Designing a minibinder against a Bacteroidota DinB superfamily protein

This site asks one small protein to satisfy two kinds of chemistry. The target's helices present aromatic rings and methionines, greasy surfaces that can be shielded from water, while a neighbouring loop offers polar groups that need hydrogen-bond partners. All structures and binding effects here are predicted by computation rather than measured in a laboratory.

Target sequence: MQSQIENVKRTRIFLLDLVKDLTVAELNEVPEGFNNNIIWNLGHLVWAQQGICYLRAGMEPKVDASLLTPFRSGTKPEGLIDEPAIAVIKQALLSTIDQLEQDYAASIWQQYTAWTTRYGVELKSIEDALNFLLYHEGMHAGYIMALKRIVKPALVAG

Starting binder, 63 residues: DEDEEFKKFLKSLTPEERERFREMFGEYFVNPNAPYFLAVLRGIFKAMKILGMTKEEFMKLIK

In silico complex, binder last:
């Protein structure tokens, strides 16, 4: 499990590096044909990790509700997320995984309410949750990379 | 190289597996049959490489 948490952290670091050259406008752009944007997806990763790891275990989230409610499944961008709010989201992307690492090492999970994700994966323990989390991070990382290609096109290779 | 590896990945996907990937992001598109699916698949392929996961391991997680 420690290696799975490290891989989630590596994915979060990769995402922060991927988006570091994007402007507020680019992070907030909802491209034609899409229902959301890059910054929503970054917030969604914070929301998903908190839900999957803590709420489903009967615990309180480790971040303020203002970081969670706008990014839960079924929501979409409803206005500009400004530079201060972006900075809070970016900090939470790392601090939530640091907290997860500490909490796992401290063995804080006493229970986990079994549930089945919308993707058909049954999660019965924190270990199941951590395996699914890595997968979920990877899917959204791939989606964010696709969005970035649209909002900030790279030079075409010769 | 990377383009050849991605083409091999695409060819390895069954119609059912392609539909599973499409379902994961269907709500994120105005039209779920929009032409952006290939770009998302390329992103997922890159993410799998970063994570050191095989297609088989990844597909187990989405059943």
């Amino acid at each position: 499990m420690q290696s799975q948490i490290e891989n989630v952290k590596r994915t979060r670091i990769f995402l922060l590096d991927l988006v570091k050259d994007l402007t507020v406008a680019e992070l907030n752009e909802v491209p034609e044909g899409f229902n959301n944007n890059i910054i929503w997806n970054l917030g969604h990763l914070v929301w998903a990790q908190q839900g999957i790891c803590y709420l489903r275990a009967g615990m309180e989230p480790k971040v303020d509700a203002s970081l969670l409610t706008p990014f839960r499944s079924g929501t979409k961008p409803e206005g500009l997320i400004d530079e201060p709010a972006i900075a809070v989201i970016k900090q939470a992307l790392l601090s939530t995984i640091d907290q997860l690492e500490q909490d796992y090492a401290a063995s804080i999970w006493q229970q986990y309410t079994a549930w089945t994700t919308r993707y058909g994966v049954e999660l019965k323990s924190i270990e199941d949750a951590l395996n699914f989390l890595l997968y979920h991070e990877g899917m959204h990382a791939g989606y964010i990379m696709a969005l970035k290609r649209i909002v900030k096109p790279a030079l075409v290779a010769g | 190289d990377e383009d050849e590896e991605f083409k091999k990945f695409l060819k390895s996907l069954t119609p059912e597996e392609r539909e599973r990937f499409r379902e994961m992001f269907g709500e994120y598109f105005v039209n779920p049959n929009a032409p952006y699916f290939l770009a998302v698949l390329r992103g997922i392929f890159k993410a799998m490489k970063i994570l050191g996961m095989t297609k088989e391991e990844f597909m187990k997680l989405i059943k």

Each variant makes one or more swaps in the working design, the best binder so far, and is compared with it. Swaps are always in the binder, and target residues are identified as such.

1. What does F25W+A47K+I62A do? F25, in helix 2, rests on target M139 and Y143; A47, in helix 3, meets target G138; and I62, in helix 4, grazes target Y119 and V121. The variant ranks lower, and no reliable complex emerges. The larger ring or long lysine may crowd the interface, but the swaps cannot be judged separately.

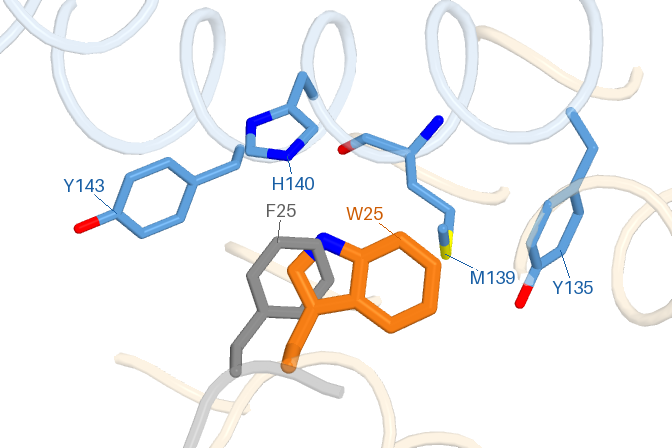
F25W laid onto the earlier design's pose, with the old side chain gray, the new one orange, and target Y135, M139, H140 and Y143 blue. In every panel, a dashed line is a polar contact in that particular model; the discussion ignores those that don't recur across predictions.

2. How does E23D+E27M fare in helix 2? E23 has no lasting target contact, while E27 hydrogen-bonds through its backbone to target N35. Predicted affinity is lower, and the binder's placement is uncertain. Methionine retains the backbone groups, so the earlier contacts do not explain this.

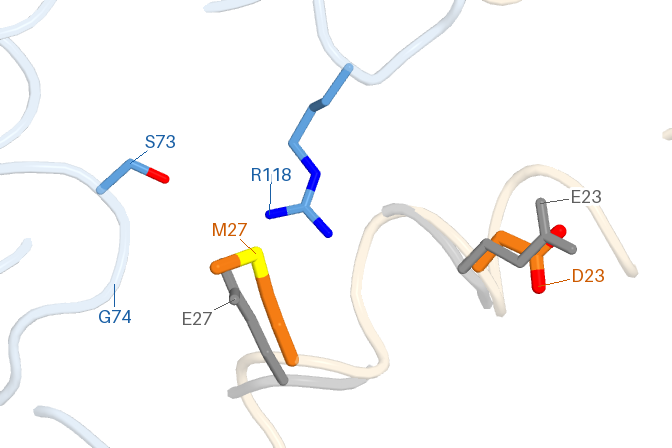
E27M and E23D near target S73, G74 and R118.

3. What follows from Y36P+I50D in helix 3? Y36 hydrogen-bonds to the backbone of target E32 and lies against target F34 and I150, while I50 touches target F14. The variant is far superior by the score and becomes the working design. P36 keeps only the F34 contact, and D50 still meets F14. Binder L51 now reaches target F14, binder M53 and F58 reach target G138, and binder K46 no longer sits near the like charge of target R149. The helix may settle more comfortably, though neither swap can take sole credit.

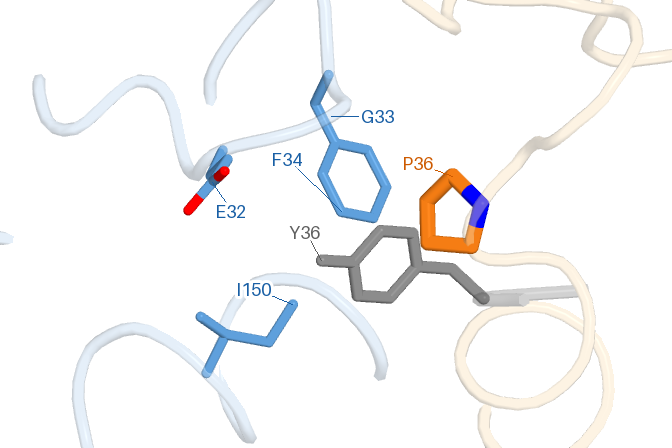
Y36P with target E32, G33, F34 and I150.

4. What happens with E27A alone, at the residue whose backbone bonds to target N35? The swap is predicted to weaken binding greatly, and the model finds no dependable arrangement. Alanine could make the same backbone bond, so the glutamate side chain probably contributes something, perhaps through its charge.

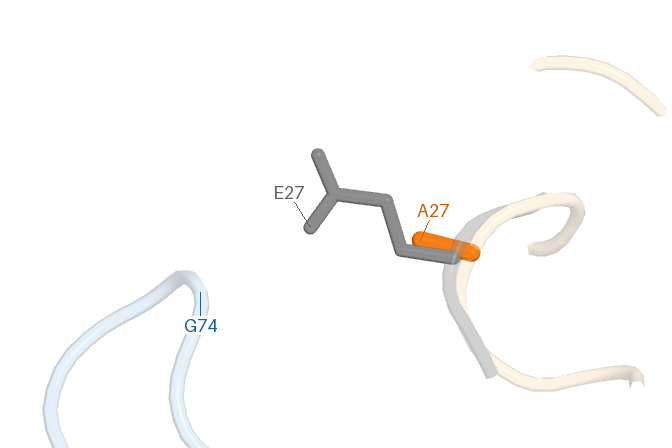
E27A beside target G74.

5. Does N33E matter, in a binder loop where N33 makes no regular target contact? The variant ranks far lower, with no trustworthy docking. The contacts offer no explanation for the drop in this working design.

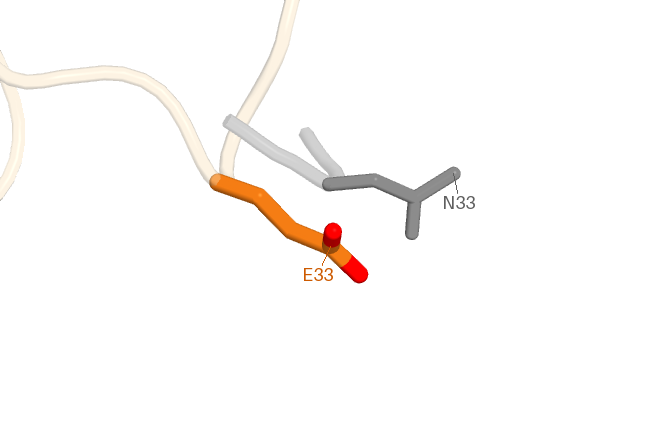
N33E, with no target residue near enough to draw.

6. What is the effect of M24L+K60E? M24, in helix 2, lies against target Y119 and M139 and makes a backbone hydrogen bond to target R118; K60, in helix 4, brushes target V121. The variant underperforms badly in silico and cannot be placed with confidence. Branched leucine may fit less well than flexible methionine, although the charge reversal could equally be responsible.

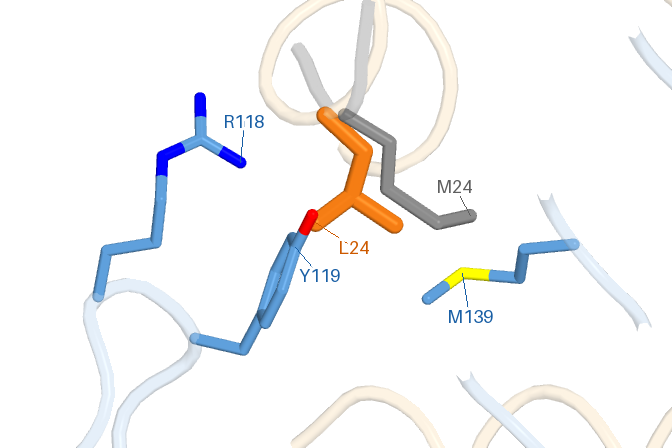
M24L laid onto the earlier design's pose, with target R118, Y119 and M139.

7. Where does F25W+G43I+F58H rank? F25 covers target M139 and Y143; G43, in helix 3, skims target G142, M145 and A146; and F58, in helix 4, meets target G138 and M139. It ranks far lower, without a credible bound structure. Added bulk at 25 or 43 could hold the helices apart, and histidine is a more polar cover for methionine. F25W has now appeared in two lower-ranked variants, but never alone.

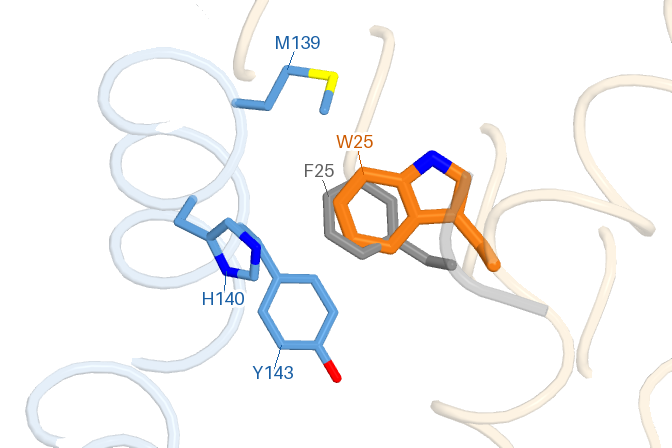
F25W among target M139, H140 and Y143.

8. How does F29L+I44V+A47S compare? Loop residue F29 touches target F34 and bonds through its backbone to target N35, while I44 and A47 in helix 3 meet target G142 and A141, respectively. It is inferior by the score. L29 preserves the loop contacts and S47 hydrogen-bonds to the backbone of target G138, but V44 only grazes target M139 and G142. Binder D50 and L51 leave target F14, and binder M53 leaves target G138. The lost packing plausibly outweighs the added hydrogen bonding.

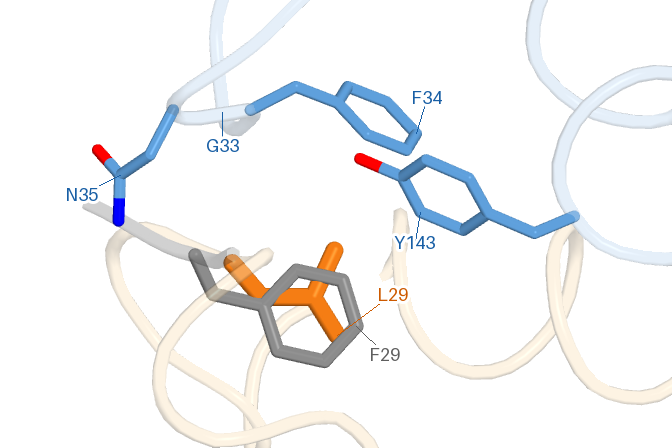
F29L with target G33, F34, N35 and Y143.

9. What comes of Y28R+E57P? Y28, in helix 2, shares a backbone-to-backbone hydrogen bond with target N35 and nestles among target N36, W40, H140 and Y143; E57, in helix 4, touches target Y135. Predicted affinity is much lower, and the binding geometry is unresolved. Arginine may be a poor substitute in this aromatic pocket, and proline may disturb helix 4.

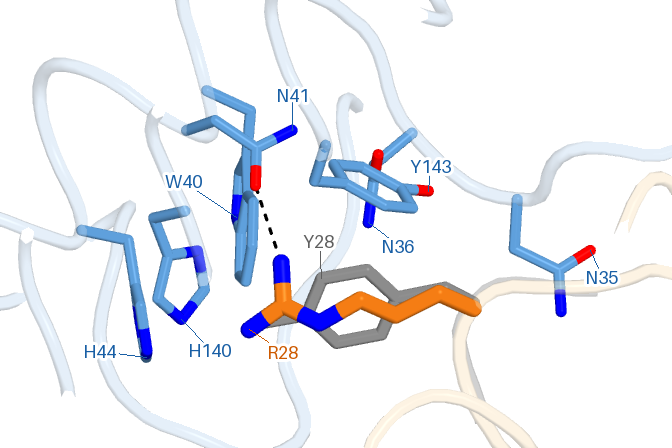
Y28R with target N35, N36, W40, H44, H140 and Y143.

10. What about A47Y+M48I+M53Y? In helix 3, A47 touches target A141 and M48 has no persistent target partner; M53, in the following loop, lies on target L134 and G138. The variant outperforms the working design in silico and replaces it. Y47 hydrogen-bonds to target T11 and lies against T11, G138 and A141. Y53 hydrogen-bonds to target Q4 and N7, while I48 remains unengaged. Binder F21 and M24 also gain contact with target Y135, though binder D50 leaves target F14. Tyrosine's long reach and polar tip probably suit this edge of the site, but no swap is isolated.

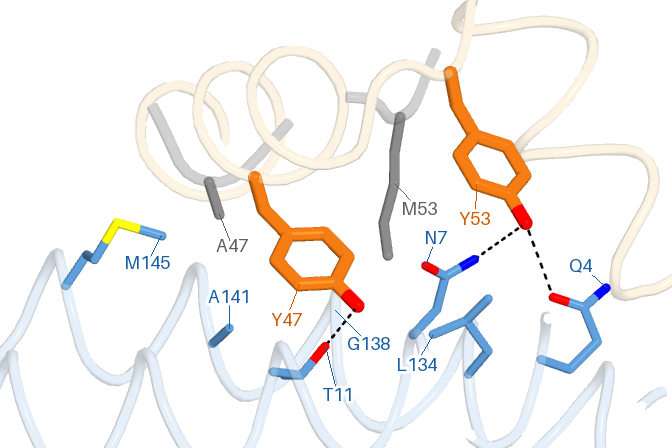
A47Y and M53Y with target Q4, N7, T11, L134, G138 and A141.

11. What does N33E do in this working design, where N33 still has no steady partner on the target? It ranks higher and is carried forward. E33 makes no steady contact either, but binder E23, Y28 and F58 gain contacts with target Y119, N36 and G138, respectively, while binder A39 loses target A146. Any effect seems indirect. The same swap ranked far lower in variant 5, so it may depend on the surrounding sequence or reflect uncertainty in the prediction.

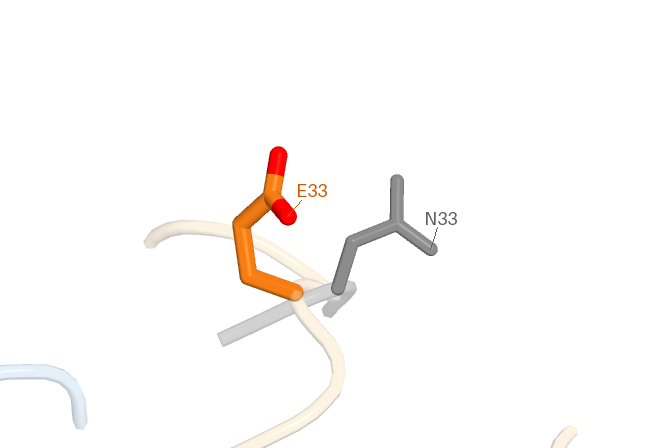
N33E, with no target residue within drawing distance.

12. How does I44V+L61T perform? I44 now rests on target M139, and L61, in helix 4, spans target N131, L134 and Y135. The pair is predicted to weaken binding substantially. V44 still meets M139, but T61 retains only N131. Short, polar threonine probably leaves the hydrophobic patch uncovered, although valine may share responsibility.

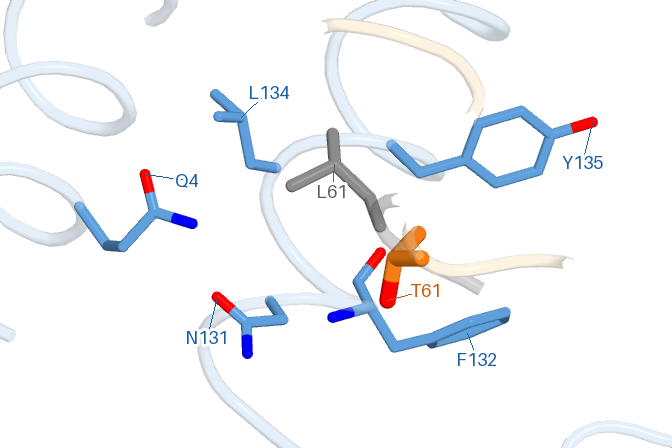
L61T with target N131, F132, L134 and Y135.

13. What does R20I change in helix 2, where R20 hydrogen-bonds to the backbone of target Y119? Predicted affinity is lower. I20 merely brushes target Y135, and binder E23 and M59 lose their contacts with target Y119 and Y135, respectively. Isoleucine has neither arginine's reach nor its hydrogen-bond donors, which likely explains the decline.

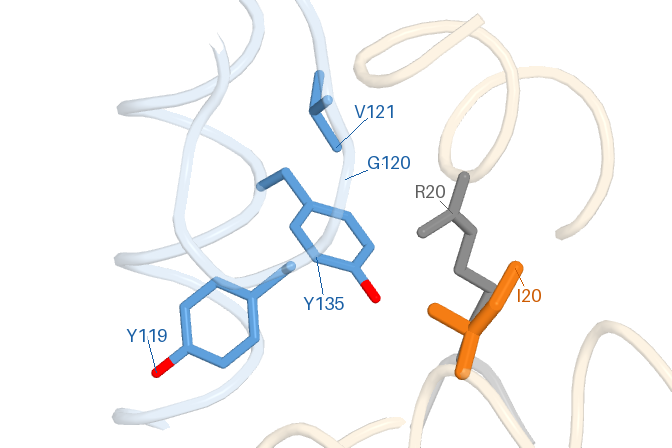
R20I with target Y119, G120, V121 and Y135.

14. What results from Y28H+Y47A+D50M? Y28 occupies the pocket of target W40, H140 and Y143, Y47 bonds to target T11 and covers target G138 and A141, and D50 lightly touches target R10. The variant is far inferior by the score, with no convincing complex. Shrinking both tyrosines presumably removes much of the packing, though each swap's share is unknown.

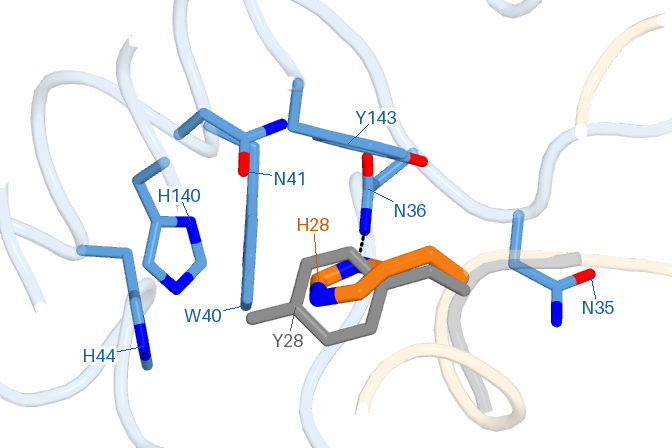
Y28H with target N35, N36, W40, H44, H140 and Y143.

15. How does V30I+A39E turn out? Loop residue V30 pairs its backbone with that of target G33 and touches G33 and F34; A39, in helix 3, just reaches target A146. The variant underperforms in silico. E39 gains a salt bridge and a backbone hydrogen bond with target R149, but I30 loses the G33 bond and lies against target F34 and N35. An exposed salt bridge may not repay the disturbed loop pairing.

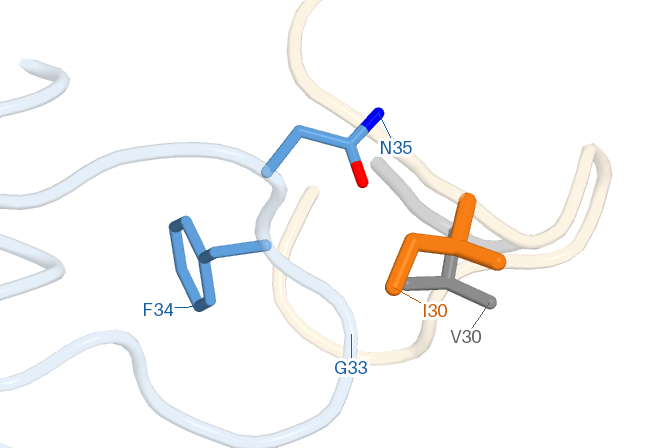
V30I with target G33, F34 and N35.

16. What does I44F alone do, given that I44 sits against target M139? It ranks much lower. F44 spreads over target Y135, G138 and M139, and binder Y28 gains hydrogen bonds to target H44 and Y143. However, Y28 loses target N36, and binder F58 and L61 lose target G138 and L134, respectively. The ring appears to displace helix 4, so new contacts need not mean a better fit.

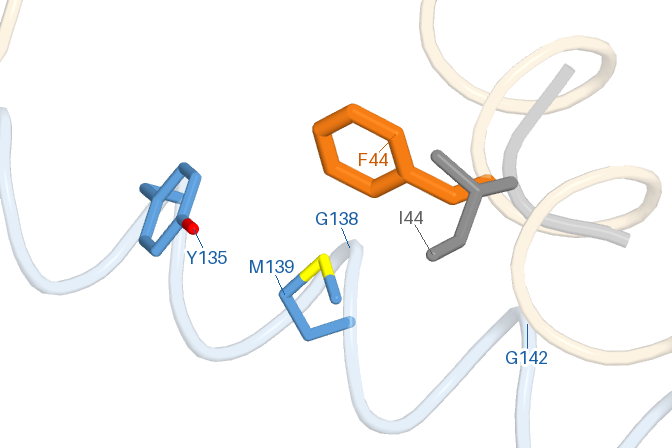
I44F with target Y135, G138, M139 and G142.

17. What is the result of Y28Q, at the residue that bonds to target N35 and sits among target N36, W40, H140 and Y143? The swap is predicted to weaken binding. Q28 only skims N35 and N36. Binder F29 loses target F34 and N35, and binder V30 loses its bond to target G33. The tyrosine ring seems to anchor the adjoining loop, consistent with the lower ranks of the variants carrying arginine or histidine here.

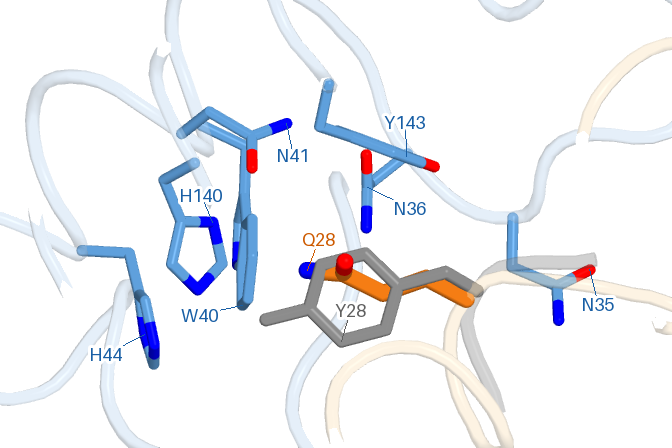
Y28Q with target N35, N36, W40, H44, H140 and Y143.

The best design overall is variant 11, which carries N33E+Y36P+A47Y+M48I+I50D+M53Y. It ranks far higher than the starting binder, and its interface is predicted with confidence.

Final sequence: DEDEEFKKFLKSLTPEERERFREMFGEYFVNPEAPPFLAVLRGIFKYIKDLGYTKEEFMKLIK

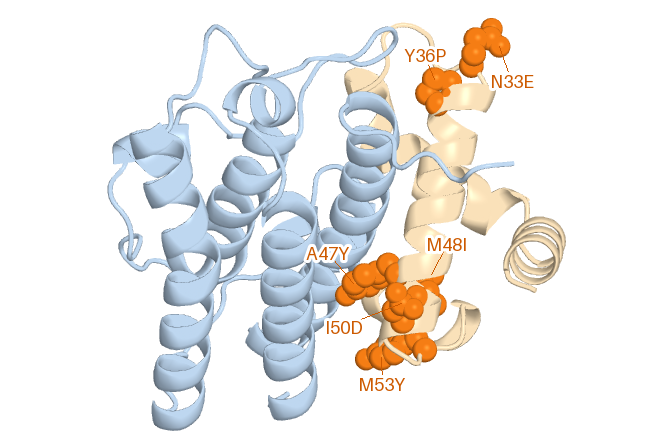
The final complex, with the target pale blue, the binder pale orange, and side chains that differ from the start as orange spheres.

The predictions favor a hydrophobic cover over target Y135, M139 and Y143, supplied by binder F21, M24, F25, V40, I44, F58, L61 and I62. Position 44 does best with medium-sized isoleucine, and 61 appears to need a nonpolar side chain with leucine's reach. Tyrosine at 28 fills the pocket of target W40, H140 and Y143, while the backbone from 27 to 30 bonds to target N35 and G33.

At the edges, the predictions favor R20 reaching the backbone of target Y119, and E27, which forms a salt bridge with target R118 in the final model. Tyrosines at 47 and 53 bond to target T11, Q4 and N7, although their support, like that for P36 and D50, comes from combined swaps. The predictions argue against removing the ring at 28, replacing R20 or E27 with nonpolar residues, enlarging position 44, and trading backbone pairing for a surface salt bridge.